User: What stands out at this site is a glutamate that shares its helix with lysines, so a binder meets both charges at close range. Here are the sequences.
Target, the SPOR domain-containing protein from Bacillaceae: MESIELDKIVPIYVENVSKRAVEKMVKILEGGDQLSSHVIVEKDRTEDKYWLVAGFPEYLAYKKMNEMHKRCPKIFCVIQRYSMMYKSLCKTFC
Starting binder, a nanobody: EVQLVESGGGLVQAGESLRLSCAASGSISNALLVGWYRQPPGKQREGVAAIWVGGFEDYAESVKGRFAISKANAKNTVYLQMNSLRPEDTAVYYCKVEVRGRPYWGQGTQVTVSS

The predicted pose of the binder on its target:
Amino acid sequence: MESIELDKIVPIYVENVSKRAVEKMVKILEGGDQLSSHVIVEKDRTEDKYWLVAGFPEYLAYKKMNEMHKRCPKIFCVIQRYSMMYKSLCKTFC
Amino acid sequence: EVQLVESGGGLVQAGESLRLSCAASGSISNALLVGWYRQPPGKQREGVAAIWVGGFEDYAESVKGRFAISKANAKNTVYLQMNSLRPEDTAVYYCKVEVRGRPYWGQGTQVTVSS
């Protein structure tokens, strides 16, 4: 996992989320605790940015903390290389 | 590309109300966030109110119970109803829309509250 600036994460798609789940996460973050689940990103090849792959509710909770309270400017993310790993697995079976 | 135009600012006395409008040139129905920010004289820009995807509303503690954010998706417009205004609410108010991974900002509208 790596510490990534929140402003470098790009959520191209929005998802339906449980309001209750996001509010719970915000309360955990307000208390200074860590979330139990992770934001998963893929690094862009050429630009200094990260594409949001999974963990949209977690991302939304962090984003709310940052936008309204200037907290959580960096968050720990899992860096996904699924596209490379998937290509390798596909070649193995094919 | 989304252009945002704020309106409704002005000079008012403490205790009065104003309604700010923010007209967007494109659809805001799928925005991650629509919101209002303000920059008081000599201070950094700060968040005032936001509507998040899923209909979540956030307010700065200093404006809770006095300000109300809303949006009209059919009109591509965001509103901020400001009641019980105080001199400390004096600021340039900016509209922000974040959509398709990009933030867009308006030019700002001045709100001045005299005591």
């Amino acid at each position: 996992m790596e510490s990534i600036e929140l402003d470098k994460i790009v959520p191209i798609y929005v998802e339906n989320v449980s309001k209750r789940a996001v509010e719970k996460m915000v309360k955990i973050l307000e208390g200074g605790d860590q979330l139990s689940s992770h934001v998963i990103v893929e690094k862009d090849r050429t630009e200094d940015k990260y594409w949001l792959v999974a963990g949209f509710p977690e991302y939304l909770a962090y984003k709310k903390m940052n936008e309204m309270h200037k907290r959580c400017p960096k968050i720990f993310c899992v860096i996904q290389r699924y596209s490379m790993m998937y290509k390798s697995l596909c070649k193995t079976f094919c | 590309e989304v252009q945002l135009v704020e309106s409704g600012g002005g000079l008012v006395q403490a205790g009065e109300s104003l309604r700010l409008s923010c007209a967007a040139s494109g659809s805001i129905s799928n925005a991650l966030l629509v919101g209002w920010y303000r920059q008081p004289p000599g201070k950094q820009r700060e968040g005032v109110a936001a509507i998040w995807v899923g209909g979540f509303e956030d307010y700065a503690e200093s404006v809770k119970g006095r300000f109300a954010i809303s949006k009209a998706n059919a009109k591509n417009t965001v509103y901020l109803q400001m009641n019980s205004l105080r001199p400390e609410d004096t600021a340039v108010y900016y509209c922000k829309v974040e959509v398709r991974g990009r933030p867009y900002w308006g030019q700002g509208t001045q709100v001045t509250v005299s005591s």
How does the nanobody meet that glutamate?

Model: The glutamate is the target's E67. The binder's K96, in CDR3, forms a salt bridge with it, while E98, also in CDR3, pairs with the target's K63. CDR1 and CDR2 cover the rest of the helix and the loops beside it. Residues are numbered sequentially along each chain, not by an antibody scheme. The structures and the binding outcomes here are all computed; none has been measured in a laboratory.

User: Start with G101A in CDR3. Is that mutation beneficial, detrimental or neutral?

Model: Detrimental, by prediction. G101 only grazes the target's V10 and P11, and A101 does the same, so the direct contacts don't explain the loss. Elsewhere, the binder's L32 loses its contact with the target's V14. The starting sequence remains the working design.

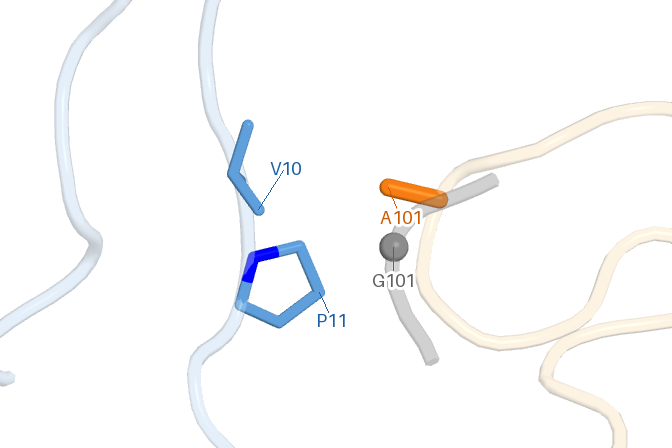
Close-up of G101A beside target residues V10 and P11, with the old side chain in gray, the new one in orange and the target in blue. These views use one predicted model apiece and draw its polar contacts as dashes; the text goes by what most predictions agree on, which may be fewer bonds.

User: How would binding shift if the working design took on W52Q, in CDR2?

Model: It would probably weaken a great deal. W52 lies against the target's L60, K63, K64 and E67. With Q52 the model finds no placement it can trust, so the new contacts are unknown. A likely reason is the loss of the broad aromatic ring, which glutamine can't replace. W52 stays.

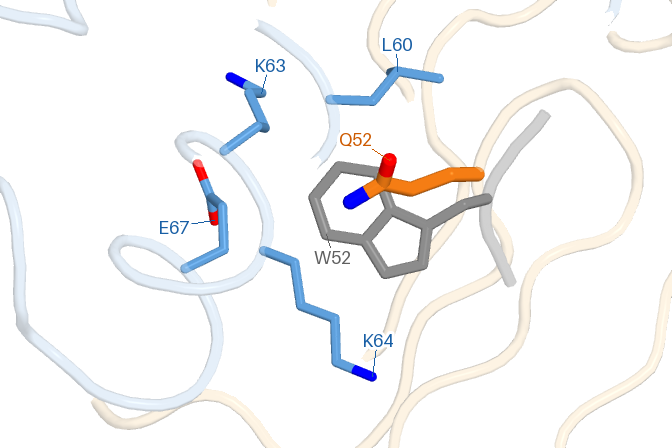
Close-up of W52Q with target residues L60, K63, K64 and E67.

User: Next is F56S, also in CDR2. Is predicted binding lower or higher?

Model: Higher. The binder's F56 rests on the target's V17, K19 and V22. S56 keeps only K19 from that group but gains a hydrogen bond to K64, and the binder's Y37 now also touches E67. Perhaps a small polar side chain suits this lysine-lined spot better than a greasy ring. The working design now carries S56.

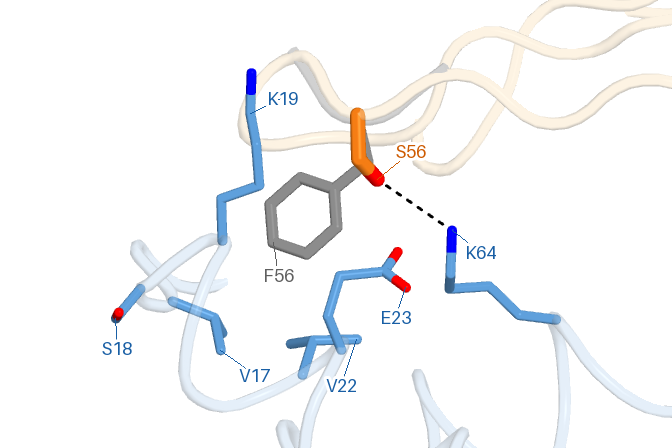
Close-up of F56S with target residues including V17, K19, V22 and K64.

User: On that background, take V53I in CDR2 plus G101W in CDR3. Is the pair tolerated without loss of affinity?

Model: No, a large loss of affinity is predicted. The binder's V53 touches the target's V14, F56 and L60, but the whole pose shifts, and I53 ends up against I12 and W51. W101 reaches the target's Y82 and V53, with a hydrogen bond to the latter's backbone. L32 loses K63 and S56 loses K19. The mutations came together, so neither can be blamed on this evidence. Neither is kept.

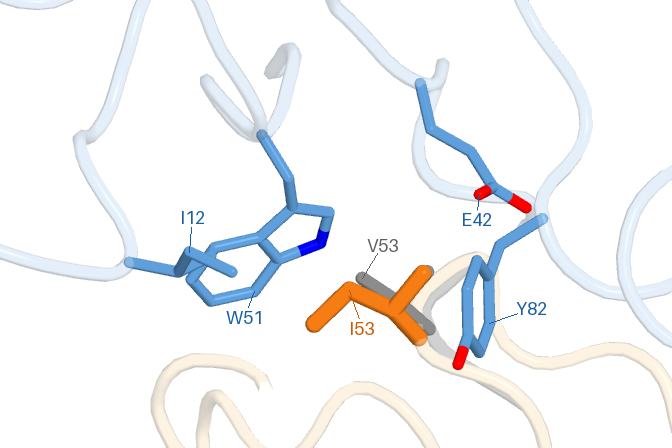
Close-up of V53I with the old binder laid onto the new pose, showing target residues I12, W51 and Y82.

User: True or false: G55D, in CDR2, would outperform the working design.

Model: False; the two are predicted to tie. G55 has no steady contact with the target, and D55 merely brushes K19. An acid near a lysine sounds promising, but so slight a contact probably adds little. The working design keeps G55.

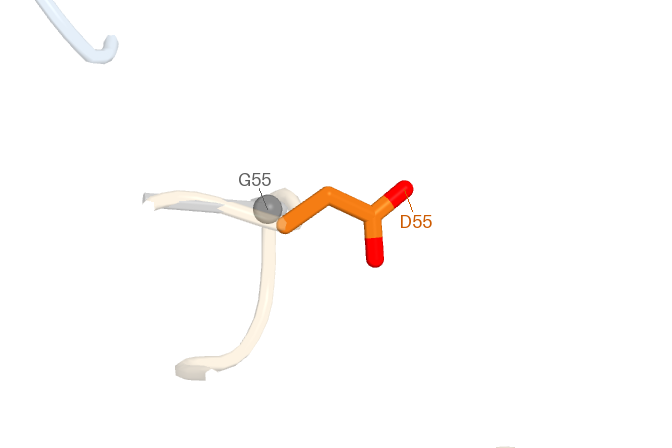
Close-up of G55D, where no target residue is close enough to be drawn.

User: Back in CDR3, what label fits G101V?

Model: Detrimental, and strongly so in the prediction. V101 settles against the target's V10, where G101 only grazed V10, P11 and I12. That extra contact doesn't bring better binding, and L32 loses its contact with K63. Perhaps a side chain of this size is poorly accommodated here. G101 stays.

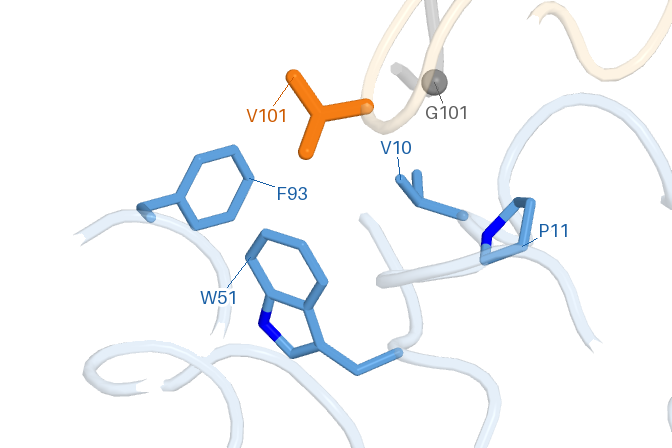
Close-up of G101V with target residues V10, P11, W51 and F93.

User: How would binding shift with W52A?

Model: It would likely weaken greatly. W52 still spans the target's L60, K63, K64 and E67, and for A52 the model gives no dependable placement. Alanine, like glutamine, has no aromatic ring, which probably accounts for much of the loss. The working design keeps W52.

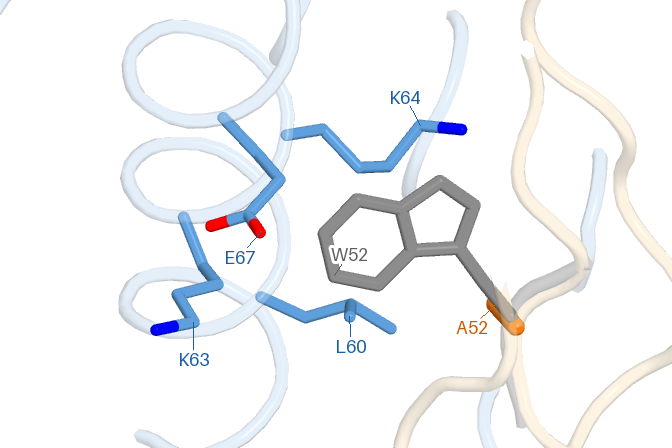
Close-up of W52A, laid onto the earlier design's pose, with target residues L60, K63, K64 and E67.

User: And V53T, next door in CDR2: lower or higher?

Model: Neither; predicted binding is essentially the same. T53 keeps the contacts with the target's V14 and F56 and gives up the one with L60. Threonine is close to valine in size, which may be why the swap costs so little. With no gain, V53 stays.

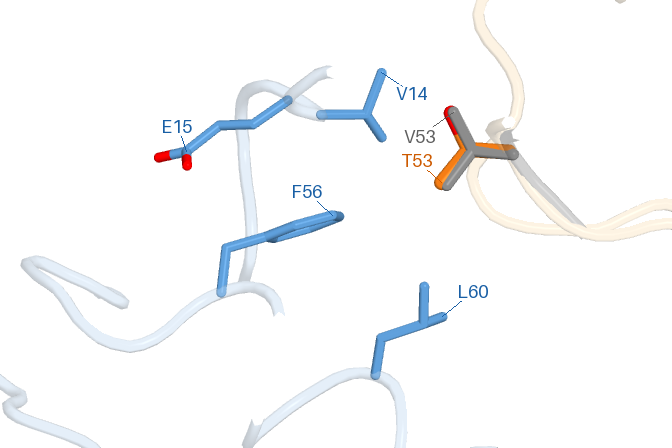
Close-up of V53T with target residues V14, E15, F56 and L60.

User: Suppose S56M in CDR2 and G101E in CDR3 arrive together. Are they tolerated?

Model: No, affinity is predicted to drop. M56 touches the target's K19 and V22 but loses the hydrogen bond that S56 makes to K64. E101 just reaches V10, and L32 lets go of both V14 and K63. The loss can't be divided between the two mutations. S56 and G101 remain.

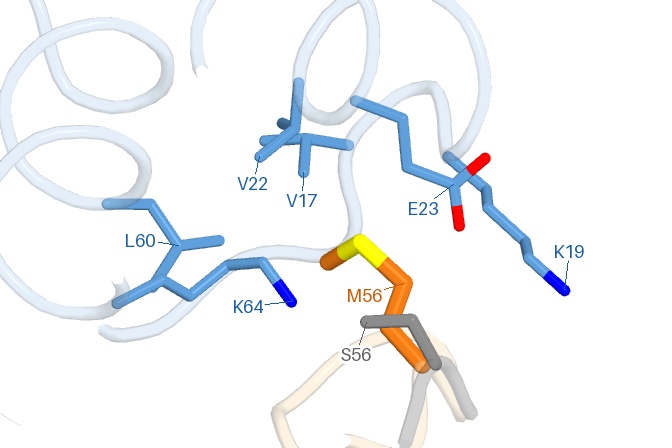
Close-up of S56M with target residues including K19, V22 and K64.

User: True or false: W52Y plus G55I, both in CDR2, would outperform the working design.

Model: False; the pair is predicted to underperform. Y52 keeps the target's L60, K64 and E67 but not K63, while I55 gains V17, K19, V22 and L60. In exchange, S56 loses K19, L32 loses K63, and D58 trades its salt bridge with K64 for a hydrogen bond to H69. This trial alone can't say which mutation is responsible. Neither is carried forward.

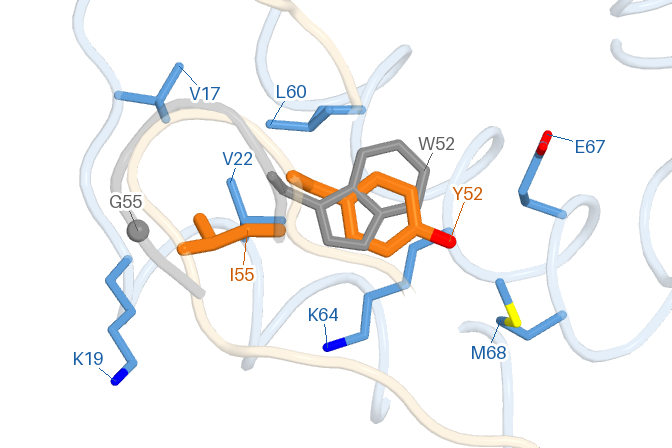
Close-up of W52Y and G55I with target residues including V17, K19, L60, K64 and E67.

User: Now W52Y by itself. Beneficial, detrimental or neutral?

Model: Beneficial, by prediction. Y52 holds on to the target's L60 and K64 and gives up K63 and E67. Around it, L33 picks up K63, Y37 picks up M68, and L32 exchanges K63 for Y59. Tyrosine keeps an aromatic ring and adds a polar group, which may suit a surface that is part greasy, part charged. Since the same change did worse alongside G55I, the isoleucine looks like the drag in that pair. The working design now has Y52 and S56.

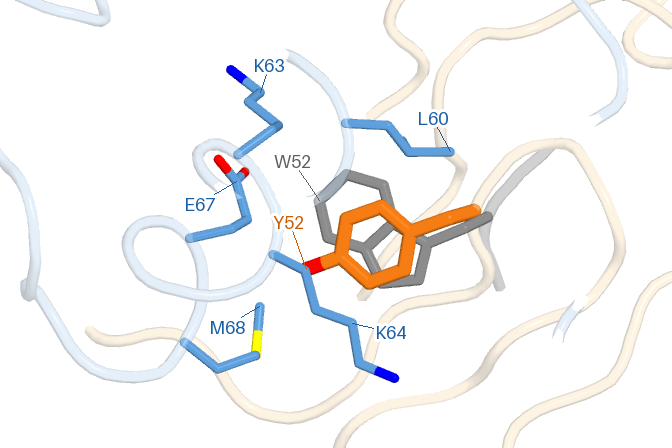
Close-up of W52Y with target residues L60, K63, K64, E67 and M68.

User: With Y52 in place, how would binding shift under S56F?

Model: It would probably weaken. F56 touches the target's V17, K19, V22 and L60, more than S56 does, but the serine's hydrogen bond to K64 is gone, as is one from the backbone of the binder's E57. D58 regains a salt bridge with K64, evidently not enough to compensate. As before, a small polar residue seems to fit better here than a large greasy one. S56 stays.

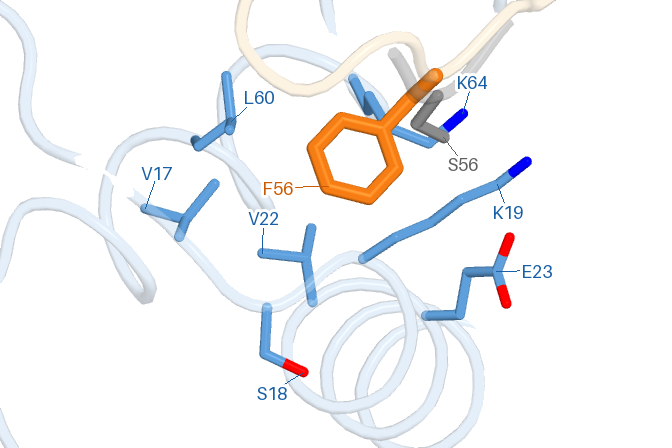
Close-up of S56F with target residues including V17, K19, V22, L60 and K64.

User: D58N, at the far end of CDR2: is predicted binding lower or higher?

Model: Lower, by a wide margin. D58 sits against the target's K64, M68 and H69 and hydrogen-bonds to H69. N58 gets no reliable placement. Asparagine is similar in size but uncharged, so the lost negative charge beside a lysine is a plausible cause. D58 stays.

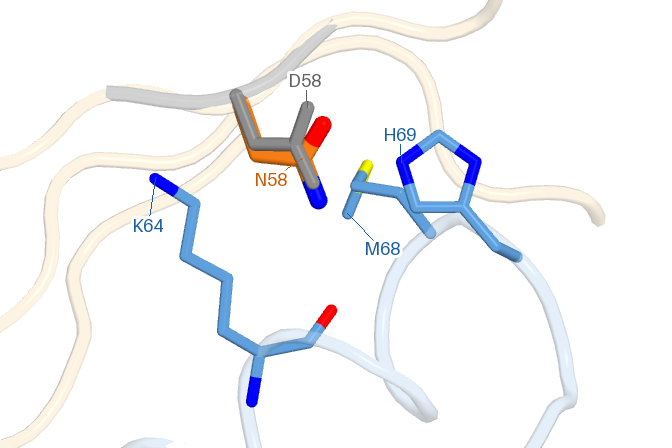
Close-up of D58N, laid onto the earlier design's pose, with target residues K64, M68 and H69.

User: Does D58Q fare differently, or is affinity lost?

Model: Affinity is lost, again with a large predicted drop. The same contacts with K64, M68 and H69 are at stake, and the model can't place Q58 dependably. Glutamine is longer than asparagine but equally uncharged, which fits the same inference about charge. The working design is unchanged.

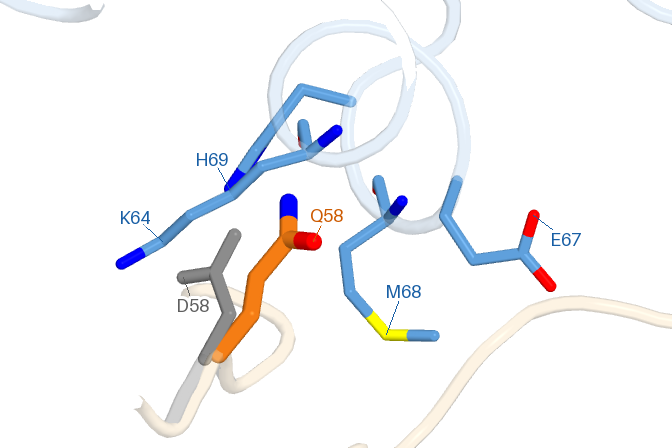
Close-up of D58Q, laid onto the earlier design's pose, with target residues K64, E67, M68 and H69.

User: True or false: L33A, in CDR1, would outperform the working design.

Model: False; it is predicted to fall far short. L33 lies against the target's K63 and E67, and A33 has no trustworthy placement. Alanine is much smaller, so it probably can't cover the same surface. L33 stays.

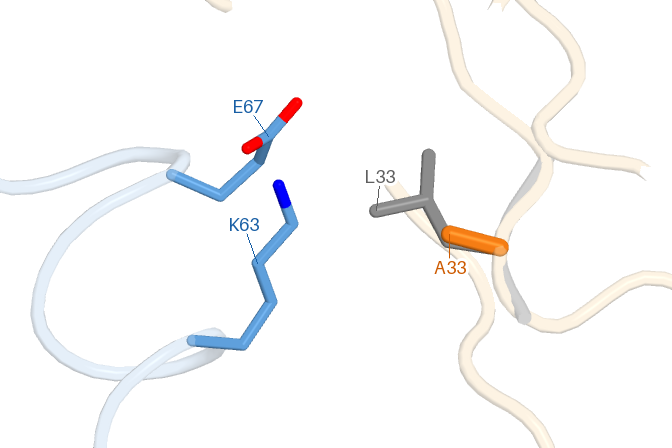
Close-up of L33A, laid onto the earlier design's pose, with target residues K63 and E67.

User: What label goes to G101W when it is made alone?

Model: Detrimental, with a large predicted loss. G101 now shares a backbone-to-backbone hydrogen bond with the target's P11, and the model offers no reliable position for W101. Tryptophan's bulk is probably hard to fit so close to the target. G101 stays.

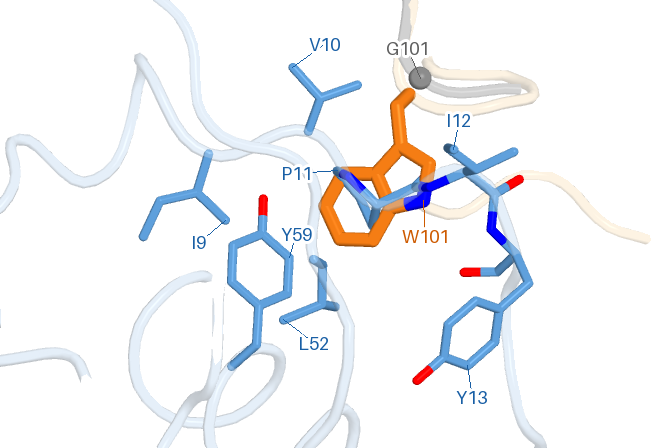
Close-up of G101W, laid onto the earlier design's pose, with target residues including V10, P11, I12 and Y59.

User: Try V53I with G54D, neighbours in CDR2. How would binding shift?

Model: It would probably strengthen. I53 keeps the target's V14 and F56 but not L60. G54 only skims N16, V17 and K19, whereas D54 contacts K19 and L60 and forms a salt bridge with K64. An acid facing lysines is a sensible match, though the gain belongs to the pair and can't be assigned to either mutation. The working design now carries Y52, I53, D54 and S56.

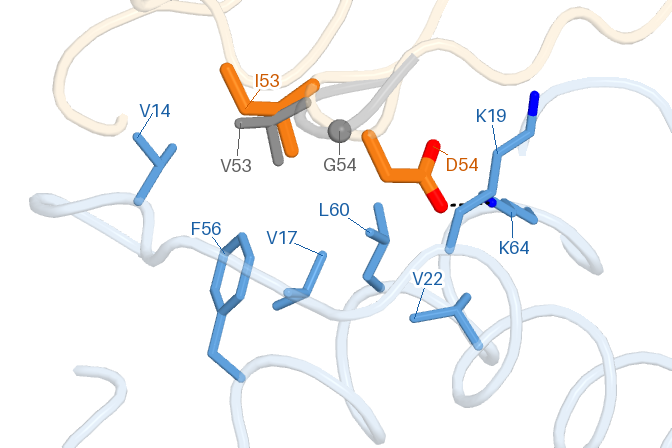
Close-up of V53I and G54D with target residues including V14, K19, F56, L60 and K64.

User: Then D54S: lower or higher?

Model: Lower, and by a lot in the prediction. D54 has its salt bridge with K64 and its contacts with K19 and L60 to lose, and S54 can't be placed with confidence. Serine is polar but carries no charge, so it can't form that salt bridge. D54 stays.

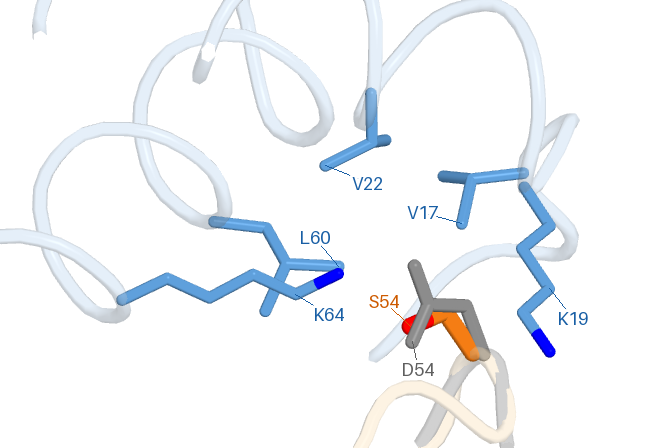
Close-up of D54S, laid onto the earlier design's pose, with target residues including K19, L60 and K64.

User: And D54G together with D58A, both in CDR2. Tolerated?

Model: No, a large loss of affinity is predicted. D54 binds K64 as before, while D58 touches M68 and H69 and hydrogen-bonds to H69. Neither replacement gets a dependable placement. Two negative charges vanish from a lysine-rich area, a likely cause, but the share owed to each is unknown. Both aspartates stay.

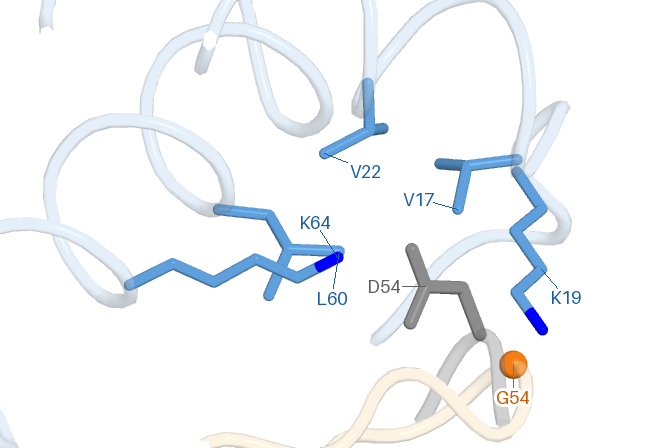
Close-up of D54G, laid onto the earlier design's pose, with target residues including K19, L60 and K64.

User: So which sequence comes out best overall?

Model: The one carrying W52Y, V53I, G54D and F56S, predicted to bind far better than the starting nanobody.
Best design: EVQLVESGGGLVQAGESLRLSCAASGSISNALLVGWYRQPPGKQREGVAAIYIDGSEDYAESVKGRFAISKANAKNTVYLQMNSLRPEDTAVYYCKVEVRGRPYWGQGTQVTVSS

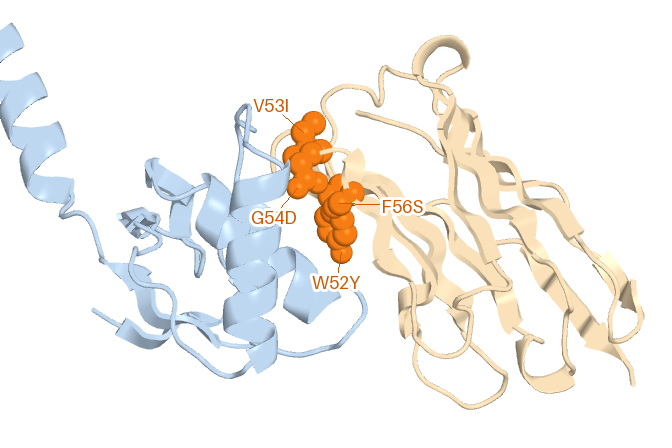
The whole complex, with the target in pale blue, the binder in pale orange and the side chains that differ from the start as orange spheres.

User: What does this target want from a binder, then?

Model: The predictions favor a CDR2 that answers the target's lysines with the right mix of ring, charge and small polar groups. Position 52 needs an aromatic side chain over L60 and K64: tyrosine does better than tryptophan, while glutamine and alanine fail badly. Position 54 favors aspartate, which pairs with K64; serine there costs a great deal. Position 58 also wants aspartate, near M68 and H69, since even its uncharged look-alikes lose heavily. Position 56 prefers serine, with its hydrogen bond to K64, over phenylalanine; methionine was seen only in a losing pair.

Position 53 takes a mid-sized side chain against V14 and F56. Valine and threonine are about equal, and isoleucine's own contribution is unproven. In CDR1, L33 should keep its bulk over K63 and E67. In CDR3, K96 and E98 pair with E67 and K63, though no mutation tests them.

Avoid adding side chains at G101: alanine, valine and tryptophan each lose on their own, and glutamate was in a losing pair. At G55, aspartate changes nothing and isoleucine appears harmful. The broader lesson is that more contact isn't always better: at positions 56 and 101, greasy side chains that gain contacts still lose predicted affinity.